# Designing a minibinder for a Nocardioides NTF2 family protein

The target is a nuclear transport factor 2 (NTF2) family protein from Nocardioides, possibly a single domain of it.

Target sequence: MAKSVAERHEIVERYLGLVASGTAAQIMELYAAEPTLEDPVGSAPRVGRAAVEEFYESIQDLETETTLREFHGSGDNAAAFAFDVVTKTGDLSVAVSAIEVMEFDDAGKITHMRAYWHADTDMTMS

Starting binder: MRKITVKLNPDAPNPNKDSPMLRKMVDLLRDKPDELSDKDIEELTSLLYAYFDGVVDEIEVEEQ

Predicted structure:
């Protein structure tokens, strides 16, 4: 039984909260058995749970804040959403603004994640 | 005094590999390493690996 649009919205909110303050292991609980991740789209995709977990391990110790700006569910199993990630390190602040597309299986686990952003236009440092 | 060496992969399959923002972050490490705390270096390293996946081959910190 596919998850509703409202349920997918809640999953995305939980995902962003875990990106900000959770562990890679907690984030991986949201992922299916054979996921893929492209971040950003155009880079080499990560395929399988181990490769996807390595991505999240690289960010889990950062001090970040995430903001969901816009959410759209589509069809039975998809979502697209706009969000910001702000990382503060010492006197520096790095912000990335992105659109992310996720596909879910019927249990609500993420099967494919694609993040759309480009450092030339969507990343700022101050 | 410290020196920070950053090795980049010029053939990385990442569209951000030629970004001015990448250069700016790398230059903070290379040009003014003594103005950064150990925590700043650690966090900048993590950001480079996270946001420029496959682009950074190595970051090495040496005390001189």
């Amino acid at each position: 039984m596919a998850k509703s649009v409202a349920e997918r919205h809640e999953i995305v909110e939980r995902y962003l909260g875990l990106v900000a303050s959770g562990t890679a292991a907690q984030i991986m609980e949201l992922y299916a058995a054979e996921p893929t991740l492209e971040d950003p789209v155009g880079s080499a995709p990560r395929v399988g749970r181990a490769a996807v977990e390595e991505f999240y391990e690289s960010i889990q110790d950062l001090e970040t804040e995430t903001t969901l700006r816009e959410f759209h569910g589509s069809g039975d199993n998809a979502a697209a959403f706009a969000f910001d990630v702000v990382t503060k390190t010492g006197d520096l602040s790095v912000a990335v603004s992105a659109i992310e597309v996720m596909e879910f299986d019927d249990a609500g686990k993420i099967t494919h994640m694609r993040a759309y952003w480009h450092a030339d236009t969507d990343m700022t440092m101050s | 005094m410290r020196k920070i060496t950053v090795k980049l992969n010029p053939d990385a399959p990442n569209p951000n590999k030629d970004s001015p923002m990448l250069r700016k972050m790398v230059d903070l490490l290379r040009d003014k390493p003594d103005e950064l705390s150990d925590k700043d270096i650690e966090e900048l390293t993590s950001l480079l690996y996270a946001y420029f996946d496959g682009v950074v081959d190595e970051i090495e910190v040496e005390e001189q």

All structures and binding outcomes here are predictions from computer models of the interface, not measurements.

## 1. D40W

D40, in the binder's second helix, only grazes the target's T89 and G90. What happens when it becomes tryptophan?

The substitution is predicted to be harmless but no help, and is not kept. W40 hydrogen-bonds to the T89 backbone and rests against G90 and L92, while binder L44 loses L92. Gain and loss may cancel.

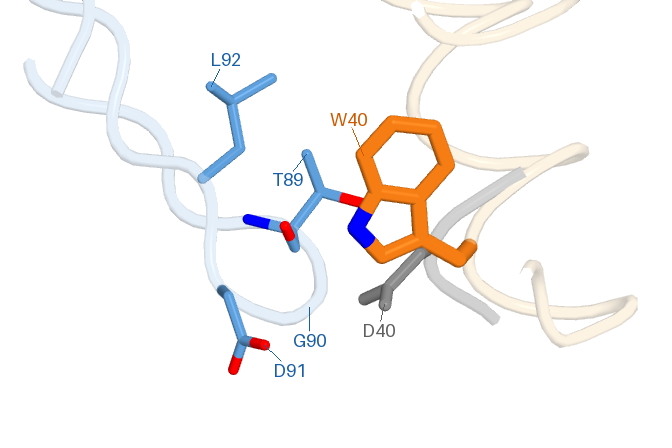
D40W near target T89, G90, D91 and L92, with the old side chain gray, the new one orange and target residues blue. Here and below, any dashes link polar atoms that lie close in one sampled model; the text goes by what most predictions agree on, which may be fewer bonds.

## 2. N14D, S19N and M21A

Binder loop residues N14 and S19 respectively touch target S43 and hydrogen-bond to target D120. M21, in the first helix, lies against the target's M123, T124 and M125. How does replacing all three fare?

The variant is predicted to impair binding severely and is discarded. No reliable bound arrangement emerges. Losing methionine's long nonpolar side chain is a plausible cause, but the substitutions cannot be separated.

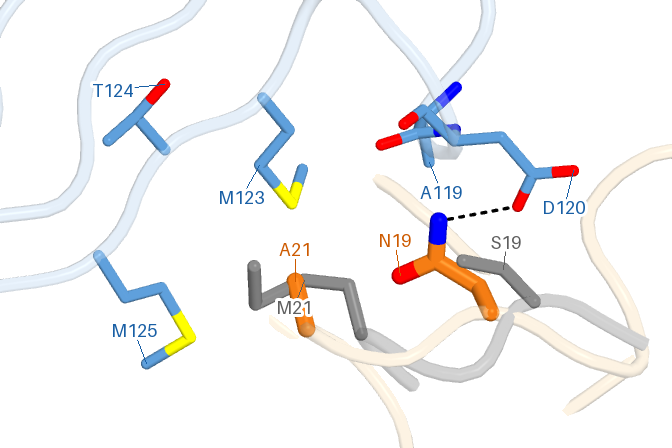
M21A and S19N with target A119, D120 and M123 to M125.

## 3. F52Y

The binder's loop residue F52 sits against target A119 and M123. What does adding a hydroxyl do?

It is predicted to be harmful, so phenylalanine stays. Y52 keeps M123 but loses A119, and binder S19 loses its hydrogen bond to target D120. A polar tip probably fits poorly in this nonpolar spot.

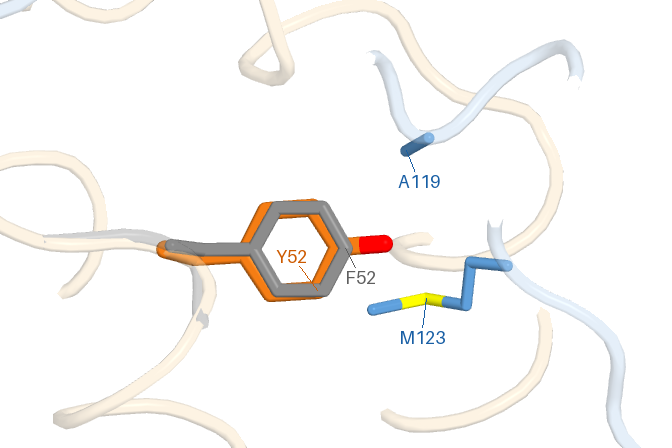
F52Y beside target A119 and M123.

## 4. Y51R

Y51, in the binder's second helix, contacts target V96, W117 and M123. How does arginine compare?

Arginine is predicted to improve binding, making this variant the best design so far. R51 retains W117 and M123 but not V96, and binder M25 and L44 also lose contacts, so the contacts do not explain the gain. Possibly a flexible, positive side chain suits this acidic target while its nonpolar stem still covers W117 and M123.

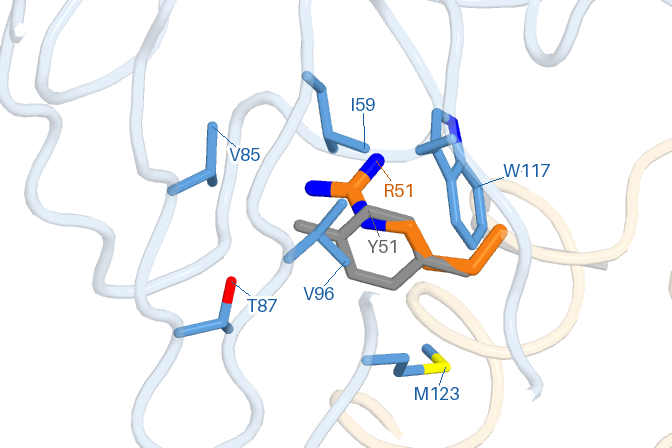
Y51R among target residues including V96, W117 and M123.

## 5. P20K and S46T

P20, in the binder's first helix, just brushes target D120, and S46, in the second, touches target L62. What follows from lysine and threonine here?

The pair is predicted to be helpful and joins Y51R in the best design so far. T46 keeps L62. The backbones of binder K20 and M21 now hydrogen-bond to D120, replacing the bond from S19, and binder D40 bonds to the target's D91 backbone. Unlike proline, lysine has a backbone NH to offer a carboxylate, which may explain the gain, although neither substitution is tested alone.

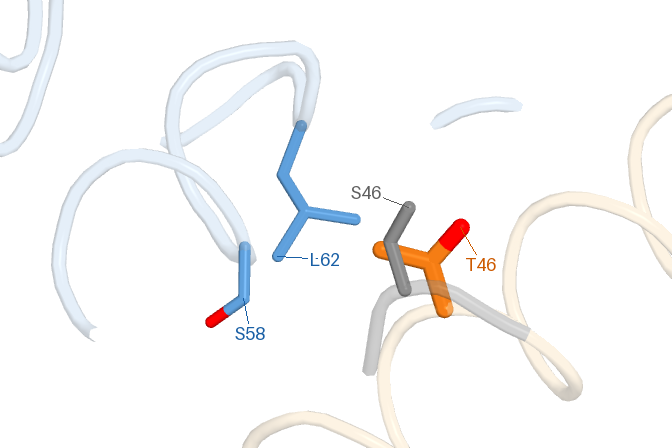
S46T next to target S58 and L62.

## 6. P10L and E43D

Binder loop residue P10 has no lasting target contact. E43, in the second helix, touches target T87, K88, T89 and L92 and hydrogen-bonds to the K88 and T89 backbones. Do these substitutions matter?

Predicted binding is essentially unchanged, and neither is adopted here. L10 stays clear of the target. The shorter D43 touches L62 and T89 without the backbone bonds, while binder D40 gains a bond to T89 and loses one to L92. This region seems to accept alternative arrangements.

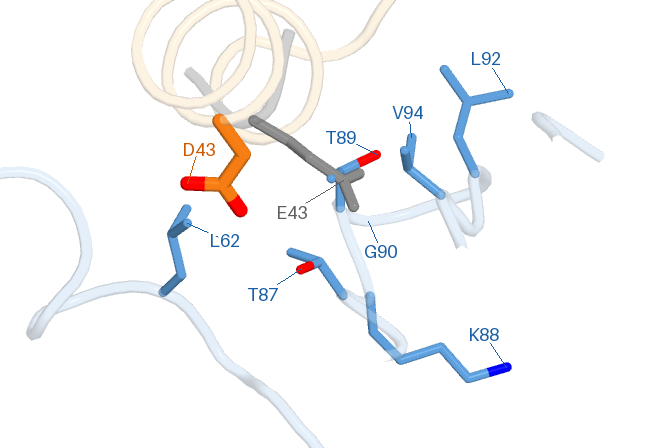
E43D near target L62, T87, K88, T89 and L92.

## 7. P15F, M21Q and R51L

Binder P15 nestles against the target loop at P40, G42 and S43. M21 contacts target A119 and M123 to M125, with a backbone bond to D120, and R51 lies on target W117 and M123. What is the combined effect?

The trio is predicted to be very harmful and is dropped. The binder shifts: F15 loses steady contact, and binder N16 leaves target A119. Q21 still reaches M123 and M125, and L51 keeps both partners. Disruption of the binder loop is a likely contributor, though no single substitution can be blamed.

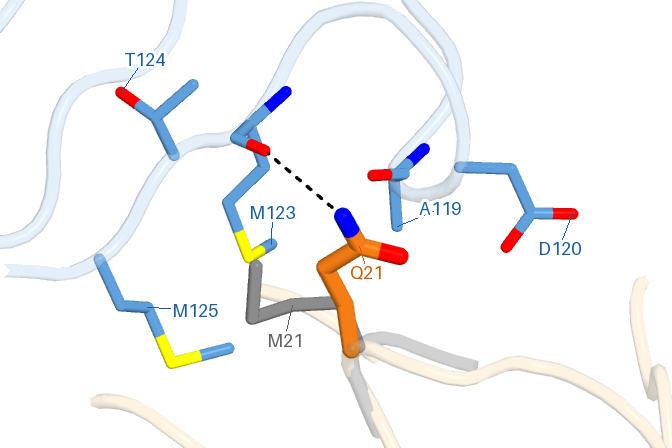
M21Q with target A119, D120 and M123 to M125.

## 8. L28I, A50P and R51N

L28, in the binder's first helix, touches target M125. In the second, A50 skims target F55, S58 and I59, and R51 covers W117 and M123. How does this variant compare?

It is predicted to impair binding greatly and is set aside. P50 contacts S58 and I59, but I28 hardly reaches M125, N51 loses W117, and binder D40 loses its bonds to target D91 and L92. Proline may strain the helix, and asparagine may be too short, but their effects are entangled.

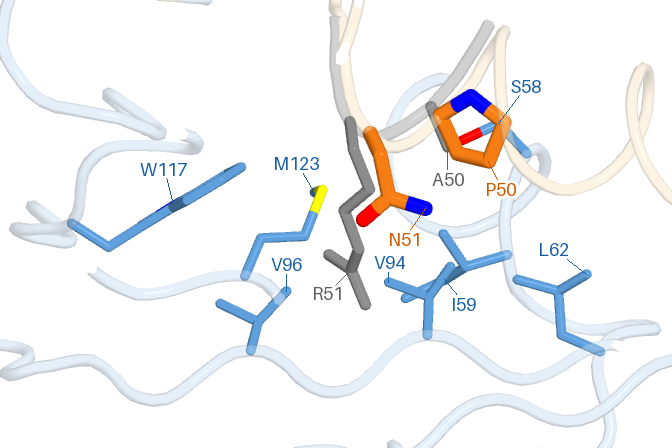
R51N and A50P near target S58, I59, W117 and M123.

## 9. E43P and D53Q

Binder E43 lies along target T87 to T89 and L92, while loop residue D53 forms a salt bridge with target R46. What happens when both charges go?

The change is predicted to be neutral and is not carried forward. P43 touches only T89. Q53 hydrogen-bonds to R46 and the target's A44 backbone, and binder R51 gains a salt bridge with target D39. These new polar contacts may offset the losses.

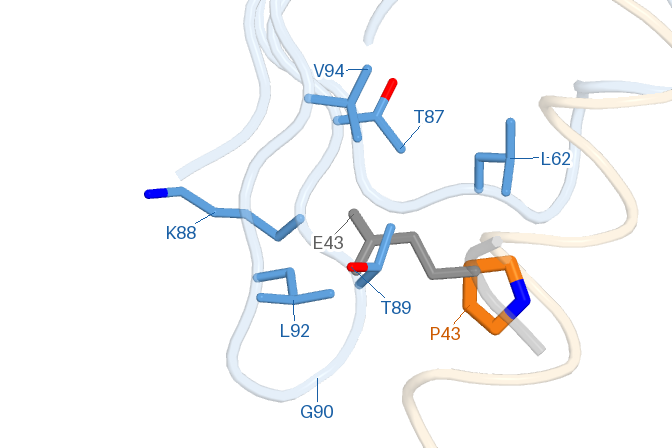
E43P near target T87, K88, T89 and L92.

## 10. N16T

Binder loop residue N16 touches target A119 and hydrogen-bonds to its backbone. What does threonine, another small polar residue, do here?

This one substitution is predicted to impair binding sharply, so N16 stays. T16 still touches A119, but the hydrogen bond disappears. Asparagine's amide probably has a reach and geometry that threonine's hydroxyl cannot match.

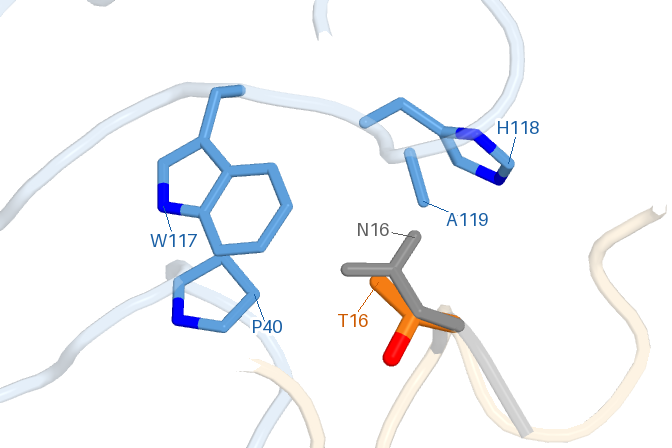
N16T with target P40, W117, H118 and A119.

## 11. E43M and R51I

Binder E43 bonds to the target's K88 and T89 backbones, and R51 rests on target W117 and M123. How do two hydrophobic replacements fare?

They are predicted to be harmful and are not kept. M43 preserves glutamate's neighbors without its hydrogen bonds, I51 touches only W117, and binder P13 and N14 lose target A44 and S43. Since other variants give up E43's bonds without penalty, the shorter, uncharged I51 is the likelier cause.

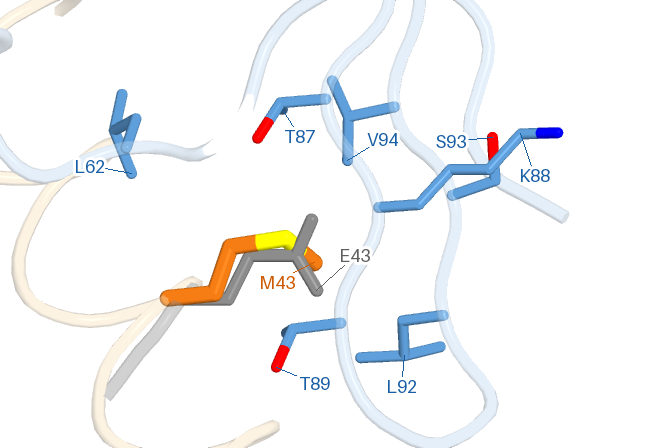
E43M near target T87, K88, T89 and L92.

## 12. P15T and N16V

Binder P15 fits against target P40, G42 and S43, and N16 bonds to the target's A119 backbone. What if both become beta-branched?

A large loss of binding is predicted, and the variant is discarded. Neither new residue holds a steady target contact, and neighboring P13 and N14 lose contacts too. The loop appears to disengage, consistent with valine being unable to replace asparagine's side-chain hydrogen bond.

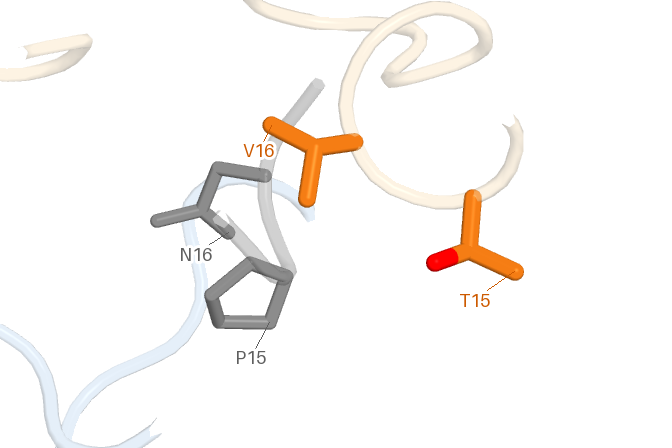
P15T and N16V, with the old binder overlaid on the new pose and no target residue near enough to draw.

## 13. P15R

Binder P15 again starts against target P40, G42 and S43. What is the effect of arginine alone?

It is predicted to be highly harmful, so proline remains. R15 makes hydrogen bonds involving target G42 and S43 but loses P40, and binder N14 loses S43. Proline's compact, rigid ring probably shapes the loop and fits this surface in a way the new bonds cannot make up for.

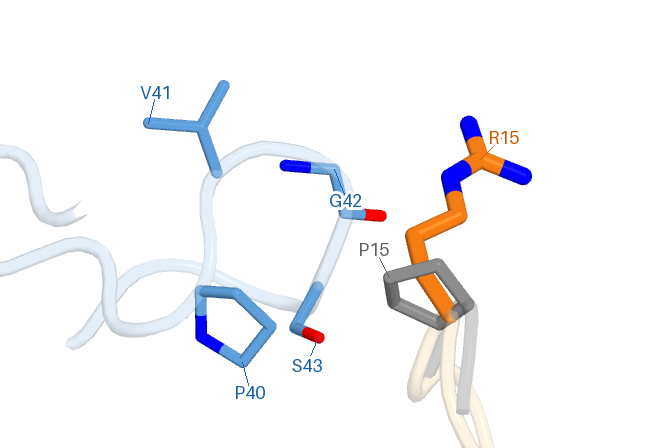
R15 replacing P15 beside target P40, V41, G42 and S43.

## 14. R51K

Binder R51 lies across target W117 and M123. How does lysine compare?

The swap is predicted to be harmless, with no advantage, and R51 is retained. K51 touches the same two residues. This suggests that a long, positive side chain matters more than arginine's particular tip.

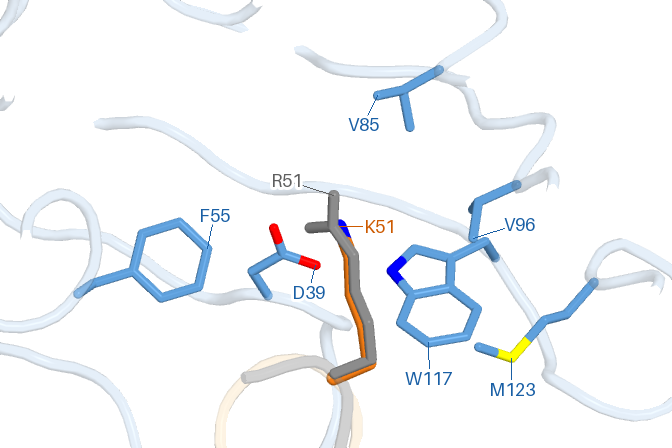
R51K among target residues including D39, W117 and M123.

## 15. K7T, D40Q and E43D

K7, in the binder's first strand, has no stable target contact. Binder D40 bonds to the target's D91 and L92 backbones, close to D91's negative charge, and E43 bonds to the target's K88 and T89 backbones. What do the three substitutions do together?

They are predicted to improve binding, and all enter the best design so far. T7 stays off the target. Q40 hydrogen-bonds to D91 and the T89 backbone, D43 bonds to T89 and touches L62, and binder K24 gains a bond to the target's M125 backbone. Replacing repulsion at D91 with a hydrogen bond is a plausible reason, though D40Q is not tested alone.

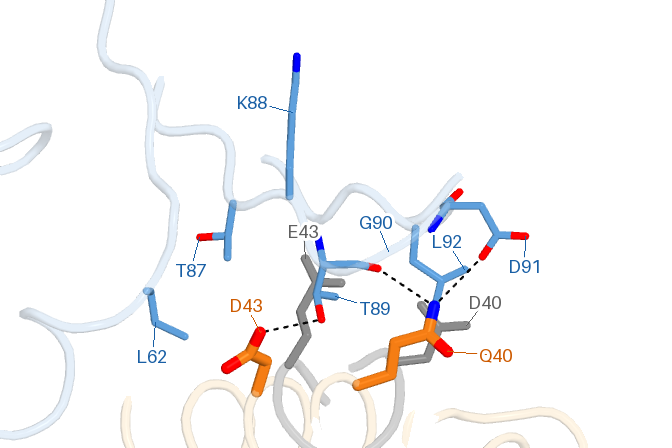
E43D and D40Q near target L62, T89, G90 and D91.

## 16. N14G and D53F

Binder N14 touches target S43, and D53 pairs with the positive charge of target R46. How do glycine and phenylalanine fare?

The variant is predicted to impair binding and is dropped. G14 makes a backbone hydrogen bond with target G42, while F53 leans on A44 and R46 without a salt bridge. Binder P15 loses S43 and N16 loses H118. A looser loop, the missing polar partner for R46, or both may be responsible.

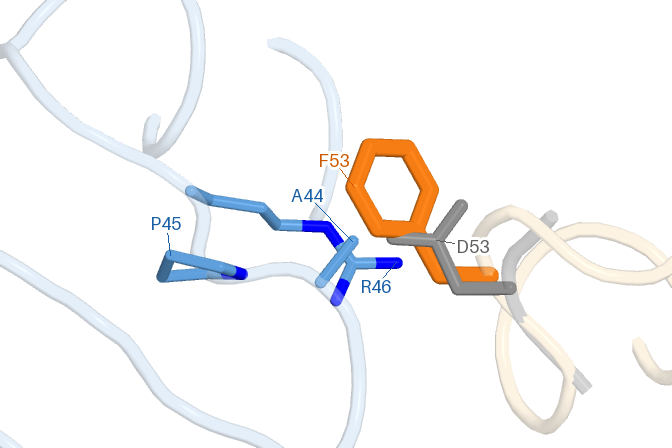
D53F beside target A44, P45 and R46.

## 17. K39R

K39, in the binder's second helix, makes only glancing contact with target D61 and T89. Does arginine change anything?

Little change in binding is predicted, so K39 stays. R39 hydrogen-bonds to the D61 backbone, and binder R51 reaches target D39 and V96. The added contacts bring no clear benefit, perhaps because polar bonds here compete with water.

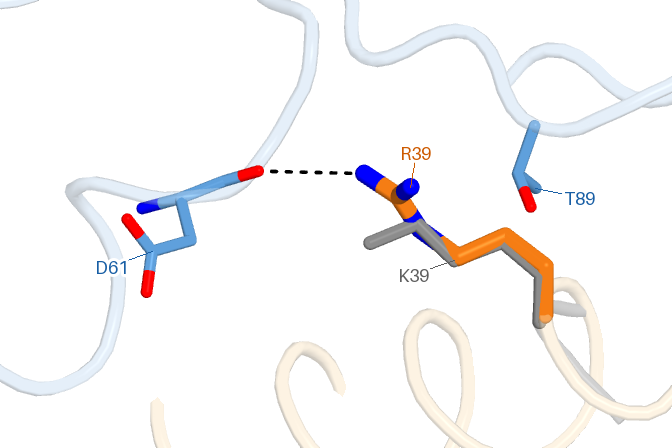
K39R near target D61 and T89.

## 18. L47V

L47, in the binder's second helix, sits against target L62, T87 and V94. What happens when it shrinks to valine?

The substitution is predicted to be harmless but is not adopted. V47 only brushes those residues and M123, while binder R51 gains V96 and a salt bridge with target D39. That may compensate for the looser fit.

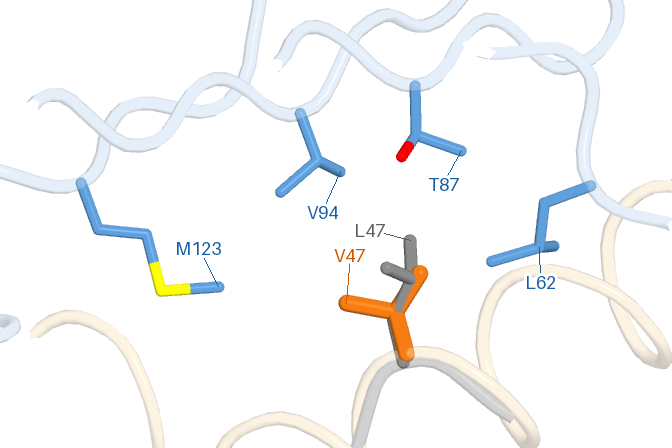
L47V with target L62, T87, V94 and M123.

## 19. P13D

Binder loop residue P13 now lightly touches target G42, S43 and A44. What does aspartate do in its place?

It is predicted to leave binding about the same and is not kept. D13 forms a backbone-to-backbone hydrogen bond with A44, as proline does in the starting design. This contact apparently needs no particular side chain.

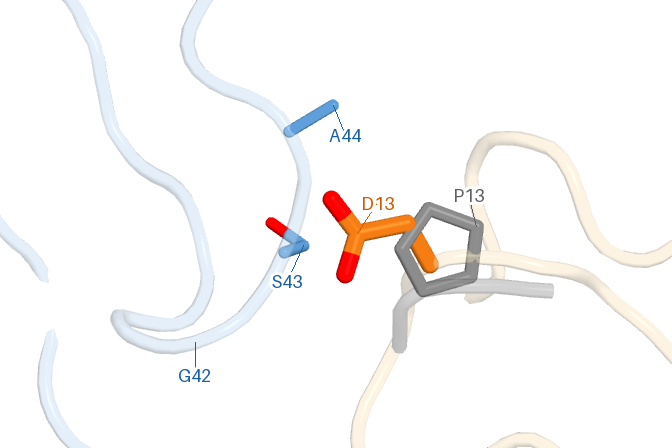
P13D beside target G42, S43 and A44.

## What the predictions favor

The best design overall is variant 15, which carries K7T, P20K, D40Q, E43D, S46T and Y51R. It is predicted to bind far better than the start, with a confidently modeled interface.

Final binder: MRKITVTLNPDAPNPNKDSKMLRKMVDLLRDKPDELSDKQIEDLTTLLYARFDGVVDEIEVEEQ

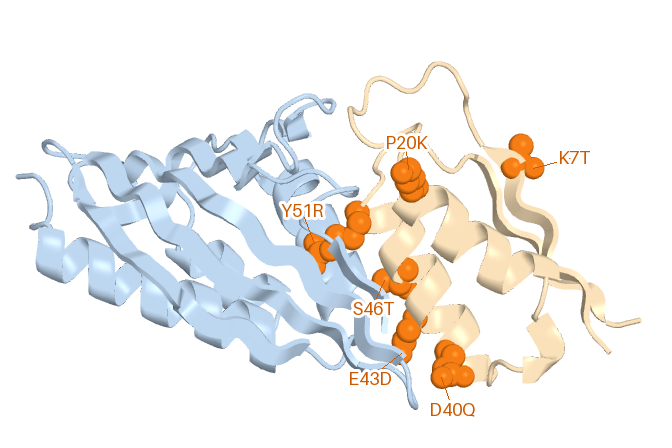
The final complex, with the target pale blue, the binder pale orange and side chains that differ from the start as orange spheres.

The predictions most clearly favor the binder's P15 and N16: a rigid ring against target P40, G42 and S43, and an amide bonded to the A119 backbone. They also favor phenylalanine at binder position 52 against target A119 and M123, and arginine or lysine at 51 across W117 and M123.

With less direct evidence, they favor a free backbone NH at binder position 20 for target D120, and nonpolar M21, M25 and L28 along the target's M123 to M125. A neutral amide at binder position 40 appears to suit target D91, and a polar residue at 53 suits target R46. Binder positions 13, 39, 43 and 47 tolerate the replacements seen in neutral variants.

The changes to avoid are replacing P15 or N16 and adding a hydroxyl to F52. Shorter, uncharged residues at 51 and replacements of M21 also look risky, though they are tested only in combinations.